Researcher: The target is a DUF4160 domain-containing protein from Pseudomonadota: MPTVLRKYGLRFHFYGFDMGEPRHIHVAGHGGTAKIWLEPIELVEAKGFNAGDLKRIMEVVTDHHGQFVEAWDEFSKSVS

The starting antibody Fv, numbered sequentially along each chain, is: VH: QITLKESGPTLVKPTQTLTLTCTVSGFSLTDYQVHWIRQPPGKALEWLGVILHNGKTSYNAAFMSRLTITKDNSKNQVVLTMNNMDPVDTATYYCARIEPGILSFAYWGQGTLVTVSS VL: DIQMTQSPSSLSASVGDRVTITCKASQDIQNEFAWYQQKPGKAPKLLIYDATSRYTGVPDRFSGSGYGTDFTFTISSLQPEDIATYFCQQNYRIPLTFGQGTKLEIK

This is the structural model for those sequences.
Amino acid sequence: MPTVLRKYGLRFHFYGFDMGEPRHIHVAGHGGTAKIWLEPIELVEAKGFNAGDLKRIMEVVTDHHGQFVEAWDEFSKSVS
Amino acid sequence: QITLKESGPTLVKPTQTLTLTCTVSGFSLTDYQVHWIRQPPGKALEWLGVILHNGKTSYNAAFMSRLTITKDNSKNQVVLTMNNMDPVDTATYYCARIEPGILSFAYWGQGTLVTVSS
Amino acid sequence: DIQMTQSPSSLSASVGDRVTITCKASQDIQNEFAWYQQKPGKAPKLLIYDATSRYTGVPDRFSGSGYGTDFTFTISSLQPEDIATYFCQQNYRIPLTFGQGTKLEIK
Repeated sequence: MPTVLRKYGLRFHFYGFDMGEPRHIHVAGHGGTAKIWLEPIELVEAKGFNAGDLKRIMEVVTDHHGQFVEAWDEFSKSVS
Repeated sequence: QITLKESGPTLVKPTQTLTLTCTVSGFSLTDYQVHWIRQPPGKALEWLGVILHNGKTSYNAAFMSRLTITKDNSKNQVVLTMNNMDPVDTATYYCARIEPGILSFAYWGQGTLVTVSS
Repeated sequence: DIQMTQSPSSLSASVGDRVTITCKASQDIQNEFAWYQQKPGKAPKLLIYDATSRYTGVPDRFSGSGYGTDFTFTISSLQPEDIATYFCQQNYRIPLTFGQGTKLEIK
């Protein structure tokens, strides 16, 4: 379950069992969880986040998009 | 209060199928994943598999040919089924929940010892 | 699969001693790593997550360090209630794997 970024009390990470899916990132923290597609950037599901948290999450994903895609591709290569 | 509790038979004969039920309280199975982990007497813990909030499963390759994890969200139950039991499968079986913020097992059931012998 | 190797396999120490246990991963797992305490007949208890962070309610005499492949668990001053088996776990890749444990006894 590699962690790619910690910011604003949030953990942005992958699950190894997800590597057959389209590129995405999981977010956990502040009592909430979310899943976000990376291509295009789109919220898949979220629970326990208020509107301010979700806005911040989508800003972080947008700002770190290249980092998250690169990390996904690296982790996917090593899962076989 | 978050709790998990394993229930099922404590004695199983070789070749029989083991069925264990994990009953959860204080959280919804539609929101959290539940893992099965076992510990042979005096040995290391072994991760068996997971069932996700959406019902998708992932298994340890060492067990996947005889392991099935299912759940009933409305009954708060996660069920482990393991076919063709052998004396080497004697272990304490746990269900446990990953805490999403820390990605570690903060909540465990008490465990149930399953002995496989003739 | 990622092998987790603990050292020592058993340890005997006196109350008040500093205790150190090590764990080595067979490949780089960054800090996706935890320490657990297990007393006989009980479920494991999470002590340390992310290699260095104490879980809620864990006394500050327990600490963890390390990154990559080499990890250390320390009890700064051993207490009688610390008699247990301690083991490490990687949560970087499935299958999730655990160390074989270190049995800690009081002299």

Modeller: All structures and outcomes here are computed predictions, with no experimental confirmation.

Researcher: Light Arg93 lies against target Phe75, Ser78 and Val79 and hydrogen-bonds to Ser78. Would light Arg93Tyr bind more weakly than the starting design, or more strongly?

Modeller: More strongly, the prediction says, so it is carried forward. Tyrosine keeps target Phe75 and Val79 but gives up Ser78. An aromatic ring probably suits this hydrophobic patch well enough to outweigh the lost hydrogen bonds.

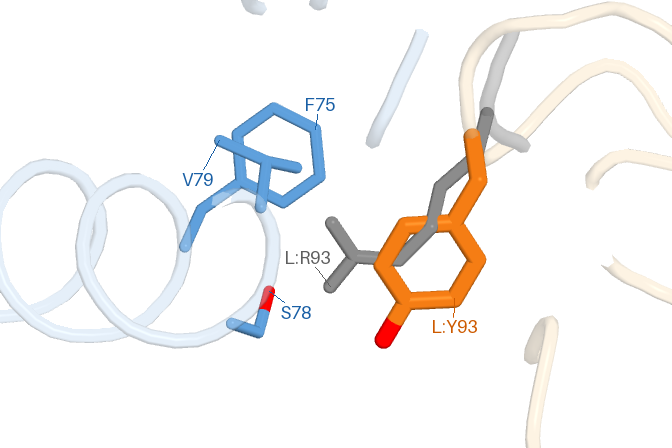
Light Arg93Tyr, with the old side chain in gray, the new one in orange and target Phe75, Ser78 and Val79 in blue. Dashes in these pictures mark polar contacts in a single prediction; the text follows the consensus of the predictions, so the two can differ.

Researcher: With that tyrosine resting on target Phe75 and Val79, how does light Tyr93Ser compare with the best design so far?

Modeller: It is predicted to bind more weakly, so tyrosine stays. Serine reaches only target Phe75. Heavy Gln33 gains a hydrogen bond to target Tyr15, but that apparently cannot make up for covering less of the patch.

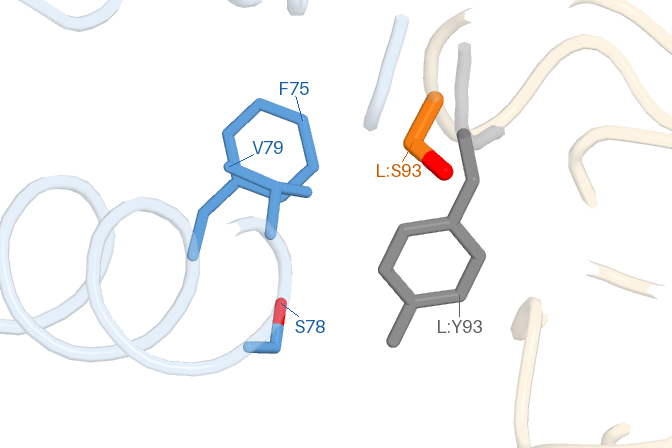
Light Tyr93Ser beside target Phe75, Ser78 and Val79.

Researcher: Light Tyr92 touches target Pro2 and Phe75, and its backbone hydrogen-bonds to that of target Met1. What's the verdict on light Tyr92Asn?

Modeller: Unfavourable, with weaker predicted binding. The backbone bond survives, but the contacts with target Pro2 and Phe75 disappear. A small polar amide seems a poor substitute for a broad ring against these nonpolar residues.

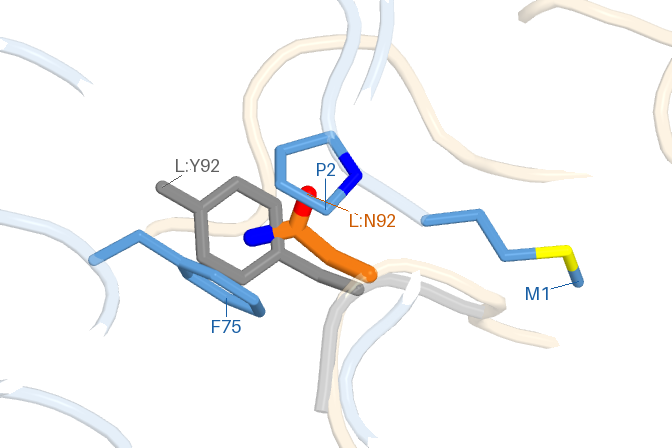
Light Tyr92Asn with target Met1, Pro2 and Phe75.

Researcher: Heavy Pro100, in CDR-H3, sits against target Thr33. Would heavy Pro100Ser weaken or strengthen binding?

Modeller: Weaken it greatly, by prediction. The mutant cannot be placed reliably on the target, so its contacts are unknown. Proline restricts the backbone and may hold this loop in a shape that fits.

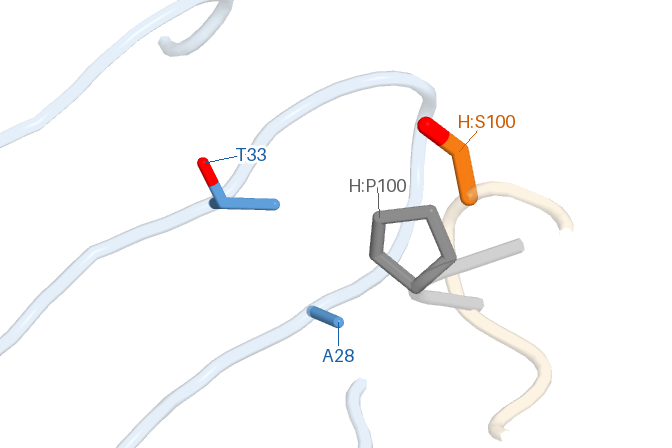
Heavy Pro100Ser, overlaid on the earlier design's pose, with target Ala28 and Thr33.

Researcher: Back at light Tyr92, with its ring on target Pro2 and Phe75, describe how light Tyr92Val binds.

Modeller: Less tightly than the best design so far, as modelled. Valine retains target Phe75 and the backbone bond to Met1 but misses Pro2. Taken with asparagine, this suggests the side chain must be large enough to span the patch, and being hydrophobic is not sufficient.

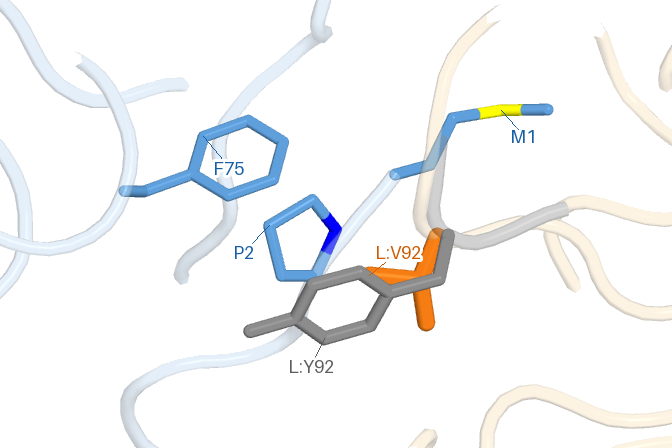
Light Tyr92Val near target Met1, Pro2 and Phe75.

Researcher: Heavy Gly101 makes a backbone hydrogen bond to target Arg11. What's the verdict on heavy Gly101Glu?

Modeller: Favourable: predicted binding improves, and the mutation is kept. Glutamate preserves that bond, lies along target Ala28 and Gly29, and hydrogen-bonds to the backbone of target Gly31. It probably helps by reaching surface that glycine cannot. Elsewhere, heavy Gln33 gains a hydrogen bond to target Tyr15, light Tyr92 bonds to target Ser78, and light Tyr93 meets target Gly16.

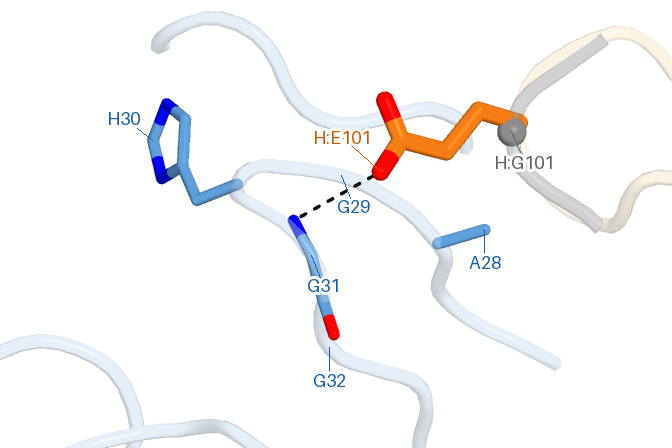
Heavy Gly101Glu with the target stretch from Ala28 to Gly32.

Researcher: That glutamate now engages target Arg11, Ala28, Gly29 and Gly31. Would the heavy Glu101His mutant be a weaker binder or a stronger one?

Modeller: Weaker is the expectation. Only the backbone bond to target Arg11 remains at this position, and the new light-chain contacts with target Ser78 and Gly16 go too. The ring probably cannot follow glutamate's path to the target backbone.

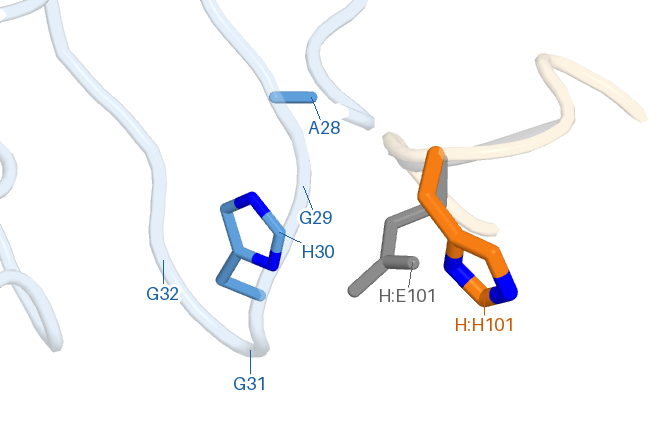
Heavy Glu101His alongside target Ala28 through Gly32.

Researcher: Light Glu32 rests on target Met1 and Pro2 and hydrogen-bonds to the backbone and side chain of target Thr3. How does light Glu32Met compare?

Modeller: Its computed binding is weaker than that of the best design so far. Methionine still covers target Met1 and Pro2, but the bonds to Thr3 vanish. Similar length seems to preserve the packing without replacing the carboxylate as a hydrogen-bond acceptor.

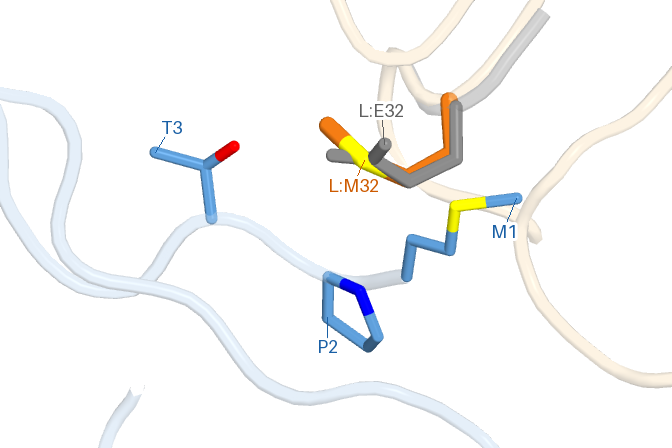
Light Glu32Met with target Met1, Pro2 and Thr3.

Researcher: Light Asp50 forms salt bridges with target Arg6 and Arg11. What's the verdict on light Asp50Leu?

Modeller: Very unfavourable, with far weaker predicted binding. Leucine only grazes target Arg6. Light Glu32 picks up a salt bridge to target Arg11, but heavy Glu101 loses its backbone bond there, and the light-chain contacts with target Ser78 and Gly16 made by Tyr92 and Tyr93 go. The likely cause is removing the negative charge that paired with these arginines.

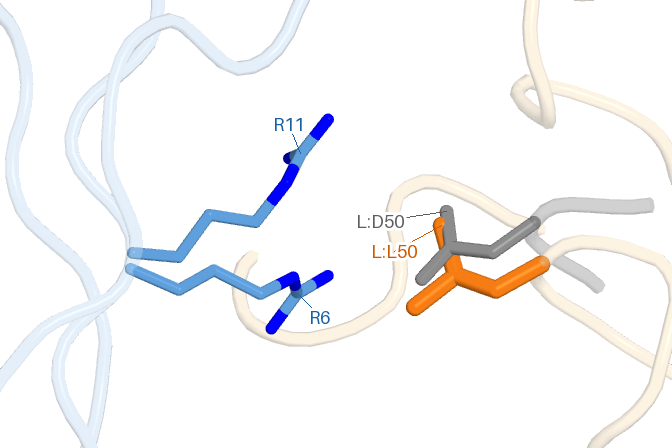
Light Asp50Leu beside target Arg6 and Arg11.

Researcher: Light Asn91 hydrogen-bonds to target Met1, backbone to backbone. Would light Asn91His bind more weakly or more strongly?

Modeller: More strongly, as predicted, making it the best design so far. Histidine keeps the bond and also presses against target Met1. That packing plausibly explains the gain, even though light Tyr92 lets go of target Ser78 and light Tyr93 of target Gly16.

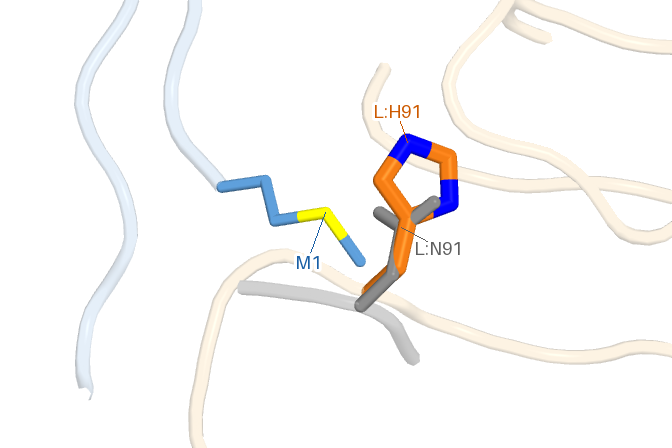
Light Asn91His with target Met1.

Researcher: Light Tyr93 still lies on target Phe75 and Val79. Describe how light Tyr93Arg binds in this background.

Modeller: It is expected to bind more weakly. Arginine touches target Phe75 and Ser78, hydrogen-bonding to the latter, but loses Val79. Again, aromatic cover appears to be worth more here than a polar bond.

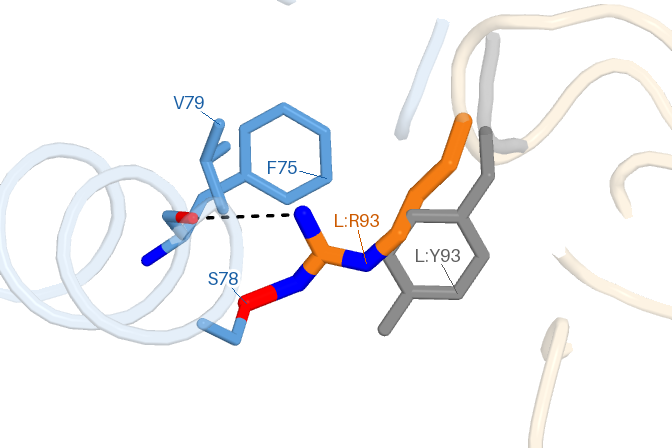
Light Tyr93Arg near target Phe75, Ser78 and Val79.

Researcher: What's the verdict on light Glu32Leu, replacing the glutamate that contacts target Met1, Pro2 and Thr3?

Modeller: Strongly unfavourable: predicted binding falls a long way, and no trustworthy bound arrangement emerges. Like methionine, leucine cannot supply the hydrogen bonds to target Thr3. Its branched shape may also fit badly, but there are no contacts to confirm that.

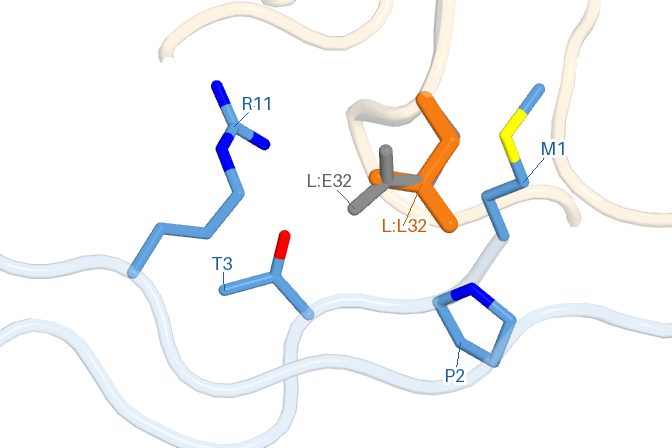
Light Glu32Leu with target Met1, Pro2, Thr3 and Arg11.

Researcher: Heavy Ile102 only brushes target Arg11. Would heavy Ile102Asp loosen or tighten binding?

Modeller: Loosen it greatly, according to the prediction. Aspartate hardly meets target Arg11 either, so its own contacts don't explain the drop. Heavy Pro100 gains a backbone bond to that arginine, but light Asp50 loses its salt bridge to it, heavy Leu103 leaves target His13, and light Glu32 leaves target Met1. Another acid among nearby acids may unsettle the surrounding network.

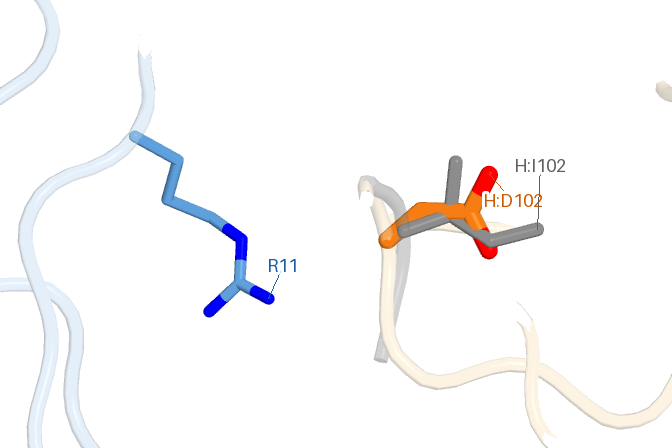
Heavy Ile102Asp beside target Arg11.

Researcher: Heavy Glu101 extends past target Ala28 and Gly29 to Gly31. How does heavy Glu101Asp compare with the best design so far?

Modeller: Its modelled binding is weaker. Aspartate keeps target Ala28 and the backbone bond to Arg11 but loses Gly29 and Gly31. It has the same charge and is one carbon shorter, which suggests that reach matters.

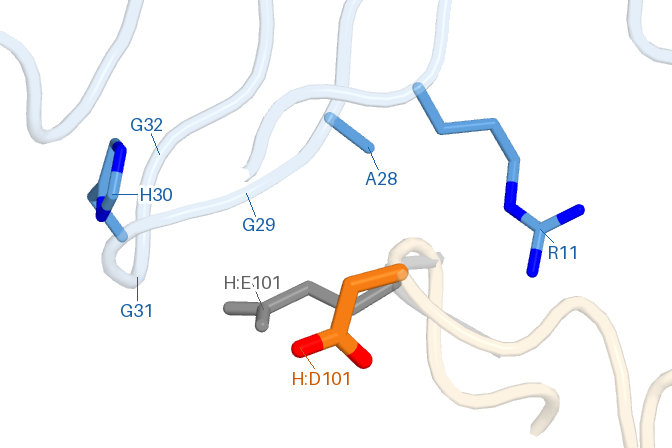
Heavy Glu101Asp with target Arg11 and Ala28 through Gly32.

Researcher: Light His91 has packing and a backbone bond with target Met1. What's the verdict on light His91Val?

Modeller: Unfavourable, with weaker binding expected. Valine makes the same kinds of contact, while target Gly16 trades light Ile94 for light Tyr93. The contacts don't clearly explain the result, though histidine's ring may fit target Met1 better than either valine or asparagine.

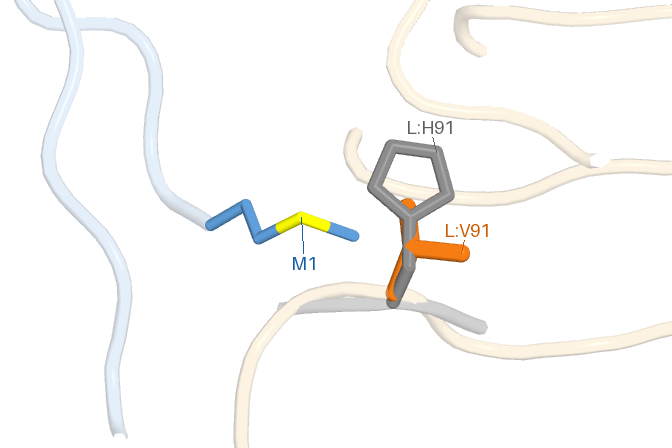
Light His91Val next to target Met1.

Researcher: Which design is best overall?

Modeller: The one with light Arg93Tyr + heavy Gly101Glu + light Asn91His, which has a confidently modelled interface and is predicted to bind far better than the start: VH: QITLKESGPTLVKPTQTLTLTCTVSGFSLTDYQVHWIRQPPGKALEWLGVILHNGKTSYNAAFMSRLTITKDNSKNQVVLTMNNMDPVDTATYYCARIEPEILSFAYWGQGTLVTVSS VL: DIQMTQSPSSLSASVGDRVTITCKASQDIQNEFAWYQQKPGKAPKLLIYDATSRYTGVPDRFSGSGYGTDFTFTISSLQPEDIATYFCQQHYYIPLTFGQGTKLEIK

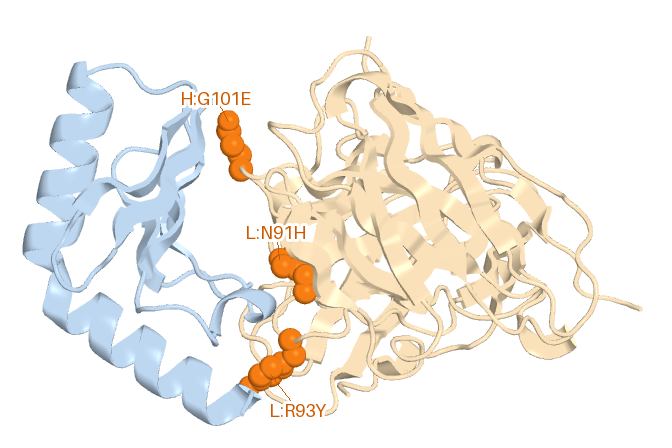
The whole final complex, with the target in pale blue, the binder in pale orange and the side chains that differ from the start as orange spheres.

Researcher: What does this target want from a binder?

Modeller: The predictions favour rings in CDR-L3: light His91 on target Met1, light Tyr92 across target Pro2 and Phe75, and light Tyr93 over target Phe75 and Val79. They also favour precisely placed acids: light Asp50 for target Arg6 and Arg11, light Glu32 for target Thr3, and heavy Glu101, long enough to reach target Gly31.

The modelled interface also has heavy Val50 and Leu52 against target Phe17, with salt bridges from heavy Asp31 to target Lys47 and from heavy Lys56 to target Asp18 and Glu21, though no mutant tests these.

The predictions discourage shrinking the rings, returning light Tyr93 to arginine or shortening heavy Glu101. The costliest changes are leucine in place of light Asp50 or Glu32, serine for heavy Pro100 and aspartate for heavy Ile102, so even CDR-H3 residues with little direct contact appear worth preserving.